# Editing a minibinder against a bacterial FAD-binding PCMH-type domain-containing protein

Target sequence: MIPVNFDYVAAKSVDEALELLGRHGADAKLLAGGHSLIPLMKLRLAVPSVLVDLGRIAELRYVRDEGSEIAVGGMTTYYTLASSEVIRQKAPLLAEAAAAVGDVQVRNRGTIGGSLVHADPASDMAAAVLALDGRMIVVGPSGKREVPAGSFFVGMLQSAVAPNEVLTEIRVKKSQADSGAAYLKLPQPASGFALVGVATRVALAGGKCGEIAVAVTGVAPKPFRAASVEARLRGSSLDAETLALACADVAEGVEALSDIHASAEYRKSVAAVYTRRSIETARSRAR

Starting minibinder, 82 residues: DDFREEVVDLLLKAFERNYMPSFRNKEKAKRILRDLLRGIERGDEEKREILYELAEEFRRDGMDYVASALYRYLDYVERRRR

Here is the predicted structure of the unmutated complex.
């Protein structure tokens, strides 16, 4: 017999959330806060015995400047990221991506941790964190572990966070001297989600490309680093011809989505254009 | 049809990985979701409202790909009923 009701708990701490997940096993699920449960109850699908809401854990909301990195709490909202002076100064790519998320209501409610754990194929935040060489701090029964952004996104709607774990903190690189960053997005006209989004970070050395990171979202089931583009552009002058040639192959070897939103061919074509534009914009911002 | 099945599969994945436990009988869950979508196709306004509210929750959680699929499905059904 499937239960008609379930228990809802607004956890007051990460320890309480972990205890509930451990006690109820596969029958417990985390909520990133702000959920309406009414649609779920109307569906009468099988439900967990316990829903554990992280929304009231205040110690998971913060932005800290910690030396070589910026540390962000998992329940920090998009609004806070977009408006934080620390983020705007030290990790502007993250602020720009957060500002590109949804509308004001979404930005006031949605969190960076929720976004990353959901692992939606069109996540703006995933691209930014991947381009910033993000490290995710995940806490479970055996303590905490770090997961680099490059291995955090496992597949469509799937992160590396286990059912009995909580993503508590994201750490990203600070901007470098003579560097620029940009997040460019082709939104779906009706819905506004990223058909293609490209997050780029560039640091110049002697007027040439010293460091470059390019992350693409919306094109594939999970975000990816454009490693071949990065490799071809390192050491180059980032001139228009070099960019056009390198960026043409941005989705080479990638299994692009083909669905009701767009064909794989269209996504790959747009990805090449938006990668070039994102790099050009990032370069123009390098000082 | 193919669009309905695509939406059913997407909803199942989104629910299992992000909101609800793994379904013990996936075929039963698919049937419930198909009945929901077929009801919307036949003009059931209460079921249409449920799907729209789900899309809004997904959008607020930053699951734009999933939310957009639901909005597109609702638009697709509306166009076919003209």
């Amino acid at each position: 017999m499937i239960p008609v009701n379930f228990d809802y708990v607004a956890a007051k701490s990460v320890d309480e959330a972990l205890e509930l997940l451990g006690r109820h096993g596969a029958d417990a699920k985390l909520l990133a806060g702000g959920h309406s449960l009414i649609p779920l109850m109307k569906l009468r699908l099988a439900v967990p015995s316990v829903l554990v809401d992280l929304g009231r854990i205040a110690e998971l909301r913060y932005v800290r400047d910690e030396g070589s990195e910026i540390a962000v709490g998992g329940m920090t909202t998009y609004y806070t990221l977009a408006s934080s002076e620390v983020i705007r100064q030290k990790a502007p790519l993250l602020a720009e991506a957060a500002a590109a998320v949804g509308d004001v209501q979404v930005r006031n409610r949605g969190t960076i941790g929720g976004s990353l754990v959901h692992a939606d194929p069109a996540s703006d935040m995933a691209a930014a964190v991947l381009a910033l060489d993000g490290r995710m701090i995940v806490v479970g029964p055996s303590g905490k572990r770090e997961v680099p952004a490059g291995s955090f996104f496992v597949g469509m709607l799937q992160s590396a966070v286990a059912p009995n774990e909580v993503l508590t903190e994201i750490r990203v690189k600070k901007s470098q001297a003579d560097s620029g960053a940009a997040y460019l997005k082709l939104p779906q006209p009706a819905s506004g989600f990223a058909l293609v989004g490209v997050a780029t970070r560039v640091a110049l050395a002697g007027g040439k490309c010293g460091e470059i990171a390019v992350a693409v979202t919306g094109v594939a089931p999970k975000p990816f680093r454009a490693a071949s583009v990065e490799a071809r552009l390192r050491g180059s002058s980032l001139d228009a011809e070099t960019l056009a040639l390198a960026c043409a192959d941005v989705a080479e070897g990638v299994e692009a989505l083909s669905d009701i939103h767009a064909s794989a061919e269209y996504r790959k074509s747009v990805a090449a254009v938006y990668t070039r534009r994102s790099i050009e914009t990032a370069r123009s911002r390098a000082r | 049809d193919d669009f309905r099945e695509e939406v059913v599969d997407l909803l199942l994945k989104a629910f299992e990985r992000n909101y609800m436990p793994s379904f013990r009988n996936k075929e039963k869950a698919k049937r419930i979701l198909r009945d929901l979508l077929r009801g919307i196709e036949r003009g059931d306004e209460e079921k249409r409202e449920i799907l729209y509210e789900l899309a809004e929750e997904f959008r607020r959680d930053g699951m734009d790909y999933v939310a957009s699929a639901l909005y597109r499905y609702l638009d697709y059904v509306e166009r076919r009923r003209r």

The site on this FAD-binding protein had a hydrophobic side, formed by target P39, L40, L43 and L45, which met the binder's first three helices. Binder helix 3 also ran past target H35, S36 and R109. The start of helix 4 hydrogen-bonded through its backbone to target D120, with target M156, L157, F193, D259 and H261 around it. All structures and binding outcomes described here were computed, and none came from an experiment.

## F15V, N18V and I32K

The first variant, F15V with N18V and I32K, ranked level with the starting design, which remained the current lead. Binder V15 kept target L40 but no longer reached L43 or L45, and V18 gave up a hydrogen bond to target H118. Binder K32 traded contact with target L45 for a hydrogen bond to the R44 backbone, so gains and losses may have cancelled.

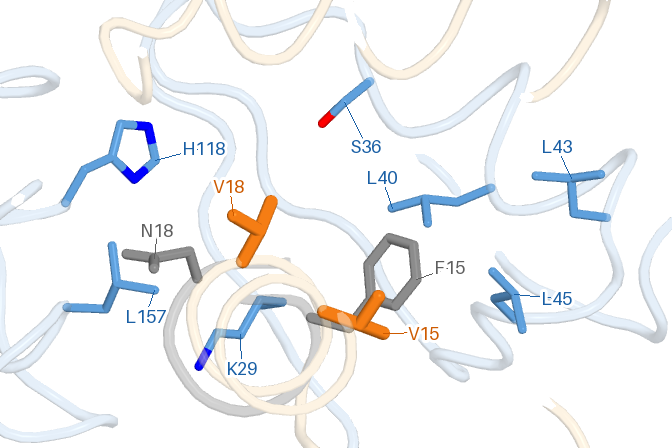
N18V and F15V, with old side chains in gray and new in orange, near target L40, L43, L45 and H118 in blue. In every panel, a dashed line is a polar contact in that particular model; the description keeps to bonds found in a majority of the models.

## M20Y, P21S and M63N

The calculation disfavored M20Y, P21S and M63N. Binder M20 had rested against target L45 and A46 and made a backbone hydrogen bond to K29, whereas tyrosine only grazed K29. That loss perhaps outweighed the new hydrogen bond from binder N63 to target H118.

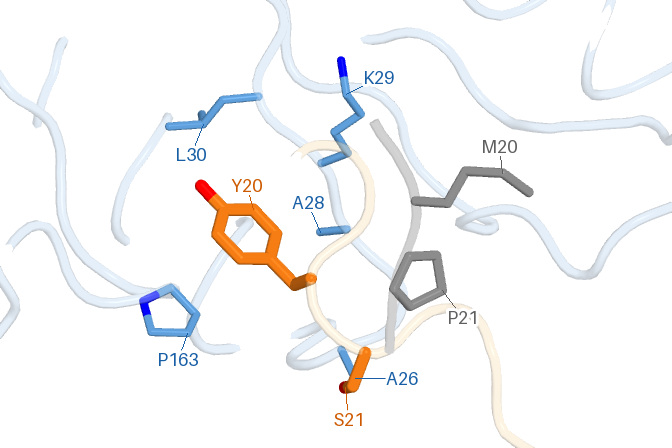
M20Y and P21S near target A26 and K29, with the old binder superimposed on the new pose.

## R17M, P21V and I32F

Combining R17M, P21V and I32F gave a predicted loss. Binder M17 still met target L157 and Q158, while V21 added target A46 and F32 added target L43. Binder E16 lost its backbone hydrogen bond to target K29, but that had happened without penalty in the first variant, so the contacts offered no clear explanation.

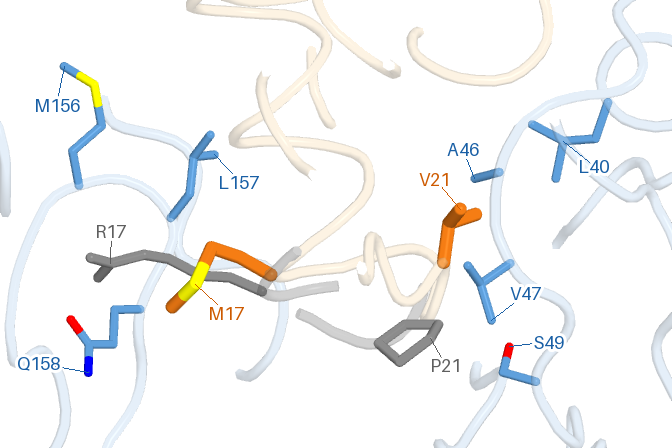
R17M and P21V beside target A46, L157 and Q158.

## P21H, R59N and Y65H

With P21H, R59N and Y65H, the design ranked far worse. It could not be placed reliably on the target, so its new contacts were unknown. Binder R59 had formed a salt bridge with target D103. Binder Y65 had sat among target P121, M156, L257 and H261 and hydrogen-bonded to D259. Losing either side chain could have mattered.

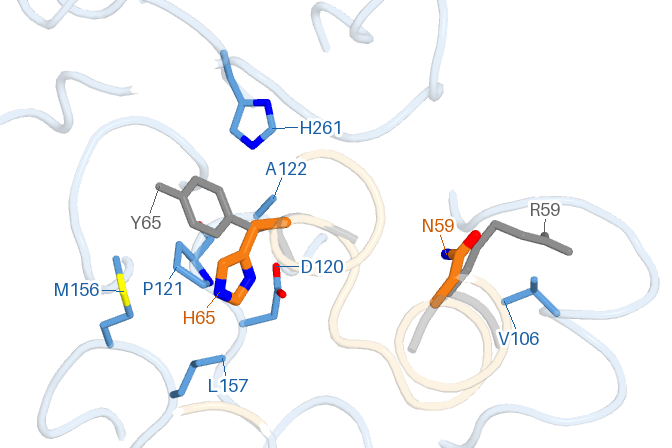
Y65H and R59N superimposed on the earlier design's pose, near target V106, P121, M156 and H261.

## E57M, R60I and D64P

E57M, R60I and D64P ranked better, and this variant became the current lead. Binder I60 kept contact with target R109 while removing a positive charge that had crowded it. Binder M57 gave up a salt bridge to that arginine and a hydrogen bond to target S36, settling against target P39 instead.

At the start of helix 4, where proline usually fits well, binder P64 lay against target D120 and F193, and its backbone hydrogen bond shifted from target D120 to S191. Less repulsion and a stiffer helix start were both plausible reasons, but neither was tested alone.

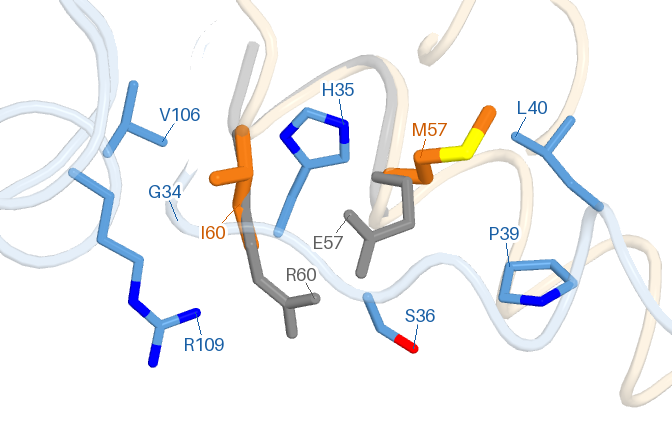
E57M and R60I beside target S36, P39 and R109.

## R17M, A29M and P64L

Against the new lead, R17M, A29M and P64L ranked worse. Binder M17 kept the same neighbors, and M29 reached target L45. Binder L64 made a backbone hydrogen bond to target D120 but lost proline's contacts with target S191 and F193. That may have been the cost, although R17M had now appeared in two disfavored variants.

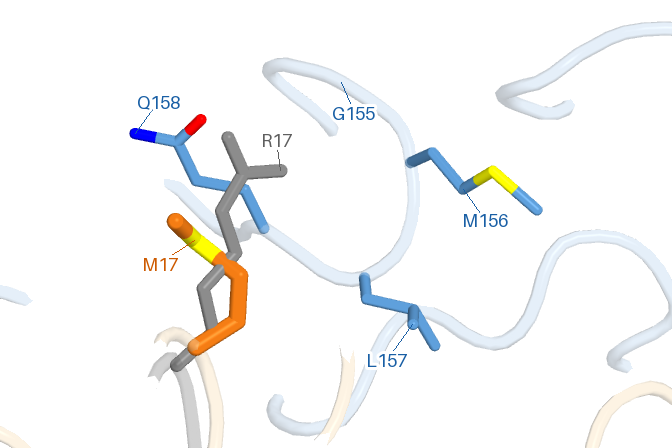
R17M beside target M156, L157 and Q158.

## M57F, P64I and A69E

A predicted loss followed M57F, P64I and A69E. Binder residue 57 moved from target P39 to H35, and I64 kept target F193 but lost the bond to S191. Binder E69 gained a hydrogen bond to target H261. A β-branched residue may have suited the helix start less than proline did.

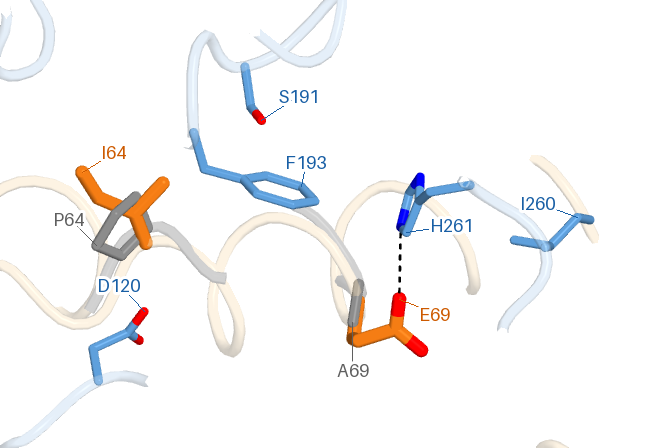
P64I and A69E near target D120, S191, F193 and H261.

## L54F, P64Y and Y65L

L54F, P64Y and Y65L were strongly disfavored. Both new rings found partners, with binder F54 adding target L40 and binder Y64 reaching target Y78 and V101. Binder L65, however, lost target M156, F193 and the hydrogen bond to D259. Leucine lacks tyrosine's reach and hydroxyl, making it a likely contributor, though proline was removed too.

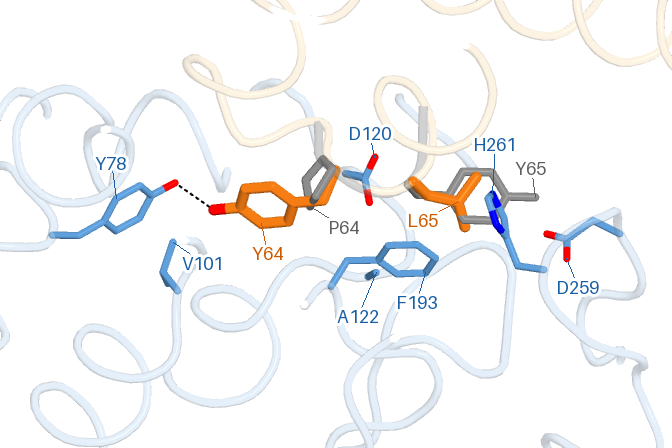
Y65L and P64Y among target Y78, V101, D120, F193 and D259.

## A29G, S68A and Y71W

The ranking held steady with A29G, S68A and Y71W, and the edits were not kept. Binder A68 stayed against target F193 but lost serine's hydrogen bonds to Q188 and S191. Binder W71 covered target S191 as well as A190, and G29 had no lasting partner. Either the serine's bonds were worth little or other changes made up for them.

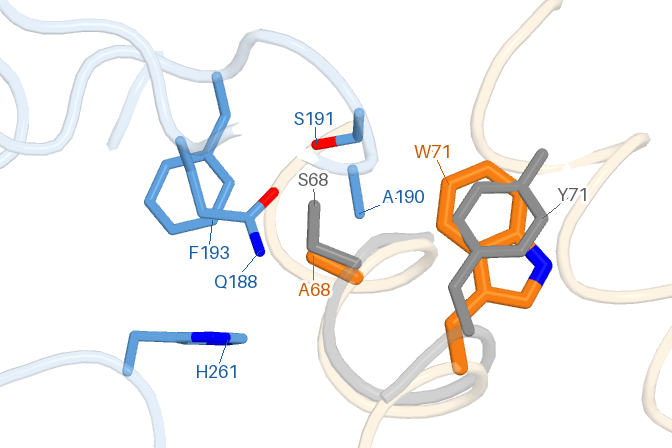
S68A and Y71W beside target Q188, A190, S191 and F193.

## L10I, K13G and A69D

The variant carrying L10I, K13G and A69D ranked worse. Binder residue 10 stayed peripheral, while G13 lost lysine's contact with target M156 and L157 and may have loosened helix 1. Binder D69 hydrogen-bonded to target H261, as glutamate had, but that bond perhaps failed to repay the cost of stripping water from a carboxylate.

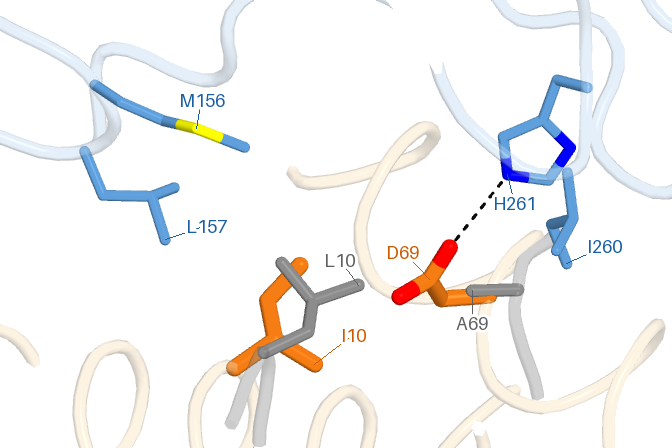
A69D and L10I near target M156, L157, I260 and H261.

## M57V, S68L and R72L

M57V, S68L and R72L brought a predicted loss. The shorter binder V57 scarcely reached target P39. The leucines kept nonpolar contacts but removed hydrogen bonds, from binder S68 to target Q188 and S191 and from binder R72 to target I260 and H261. Since S68A had been tolerated, leucine's bulk or the other two edits seemed likelier causes than the missing hydroxyl.

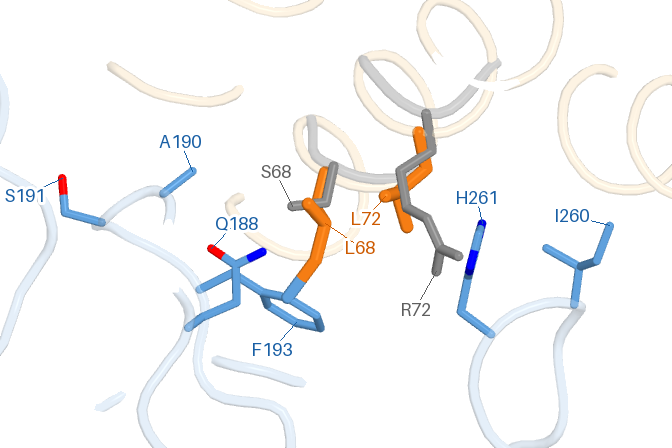
S68L and R72L beside target Q188, S191, F193, I260 and H261.

## E6Q, Y19W and G62L

E6Q, Y19W and G62L made no appreciable difference, leaving the current lead in place. Binder L62 filled space by target Y78, V101 and V106, and W19 exchanged target L31 for L37 while keeping L40. Hydrogen bonds from binder residue 6 to target I260 and from binder P64 to target S191 disappeared, possibly offsetting the added packing.

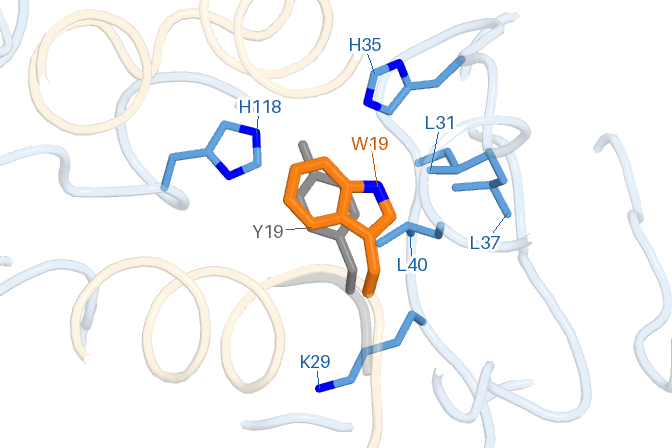
Y19W among target L31, L37 and L40.

## F3W, Y65N and A69Y

F3W, Y65N and A69Y produced a large predicted loss. Binder W3 kept target I260, and Y69 spread across target D259, I260 and H261. Binder N65 retained the backbone bond to target D120 but lost M156, D259 and H261. Three different replacements of binder Y65 had now accompanied steep falls, which pointed to the tyrosine, although it was never edited alone.

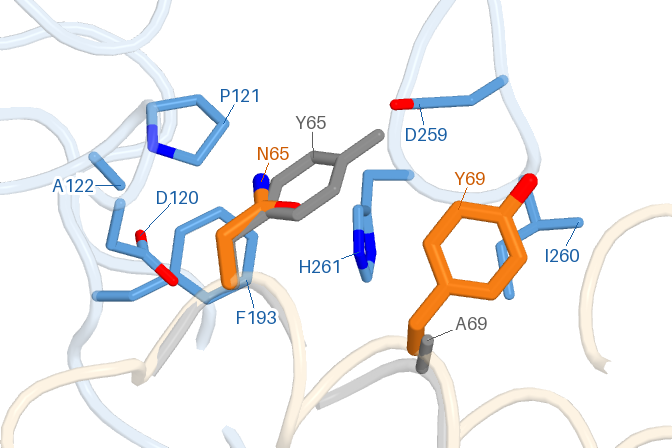
Y65N and A69Y near target D120, D259, I260 and H261.

## A14V, F15V and N18V

The calculation favored A14V, F15V and N18V, and the variant became the current lead. Binder V18 lost the hydrogen bond to target H118 but nestled against H118 and L157, its backbone bonding to K29. Binder V15 kept only target L45, V14 merely brushed target L157, and nearby Y19 gained target S36 and L37.

F15V and N18V had been neutral alongside I32K in the starting design. Their value may therefore have depended on the surrounding sequence, or A14V may have helped in a way its contacts did not reveal.

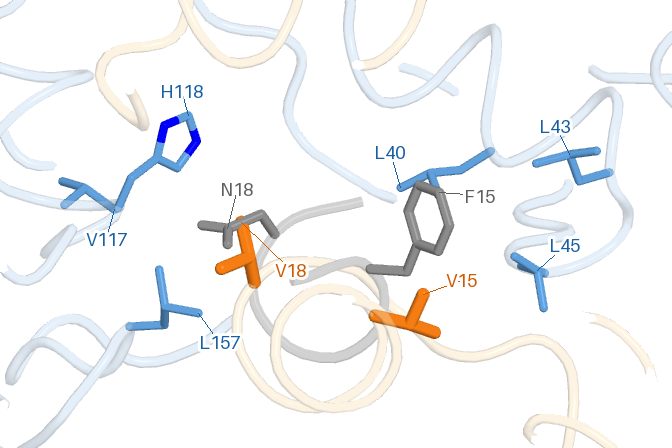
N18V and F15V beside target L45, H118 and L157.

## M20F, I32K and L54M

M20F, I32K and L54M ranked about even with the new lead and were not carried forward. Binder F20 gained target L37, A46 and P48, K32 bonded to the backbone of target R44, and M54 kept leucine's partners. Binder V15 lost target L45, but it was unclear why the added contacts brought no benefit.

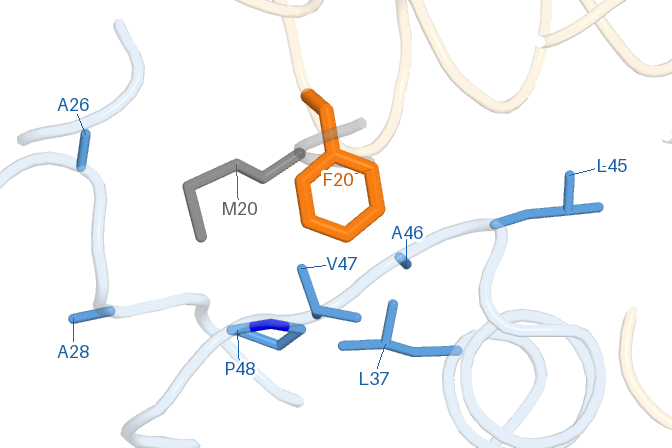
M20F among target L37, A46 and P48.

## V15I, I32V and Y71L

Neither gain nor loss was predicted for V15I, I32V and Y71L, so the current lead stood. Binder I15 added target L40, V32 kept target L45, and L71 held target A190 while losing S191. These positions appeared to accept several hydrophobic shapes.

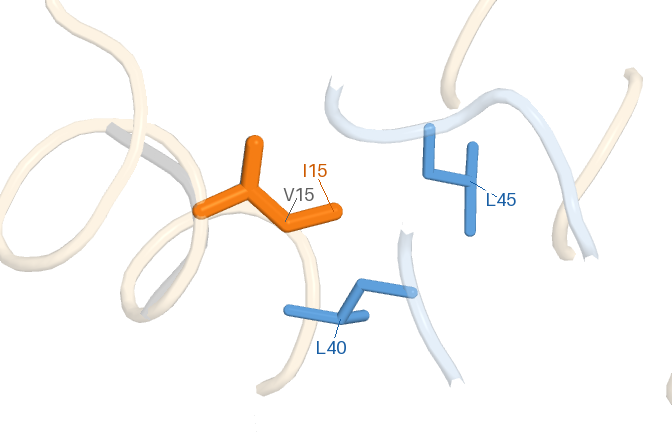
V15I beside target L40 and L45.

## The final design and what the target wants

The best design carried E57M, R60I and D64P together with A14V, F15V and N18V. It ranked far better than the start, and its interface was predicted with confidence.

Final sequence: DDFREEVVDLLLKVVERVYMPSFRNKEKAKRILRDLLRGIERGDEEKREILYELAEMFRIDGMPYVASALYRYLDYVERRRR

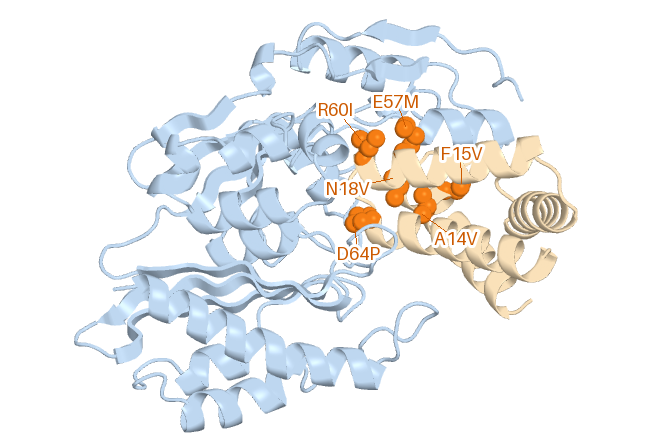
The final complex, with the target in pale blue, the binder in pale orange and the side chains changed from the start as orange spheres.

Because edits always came in groups, preferences at single positions remained inferences. The predictions most clearly favored tyrosine at binder position 65, with its ring among target P121, M156, F193 and H261 and a hydrogen bond to D259. They also favored proline just before it, with the backbone of binder residues 65 and 66 bonded to target D120. On helix 3, the preferred combination placed methionine at 57 and an uncharged, hydrophobic residue at 60 beside target R109. On helix 1, it was valine at 18 against target H118 and L157, together with valines at 14 and 15.

Binder positions 15, 32 and 71 tolerated variety, and 68 accepted alanine as well as serine. The predictions disfavored variants that replaced binder Y65 or P64, removed arginine from 17, 59 or 72, put glycine at 13, or gave position 69 an acidic or bulky side chain. Extra aromatic contacts elsewhere did not rescue designs that had lost the tyrosine at the start of helix 4.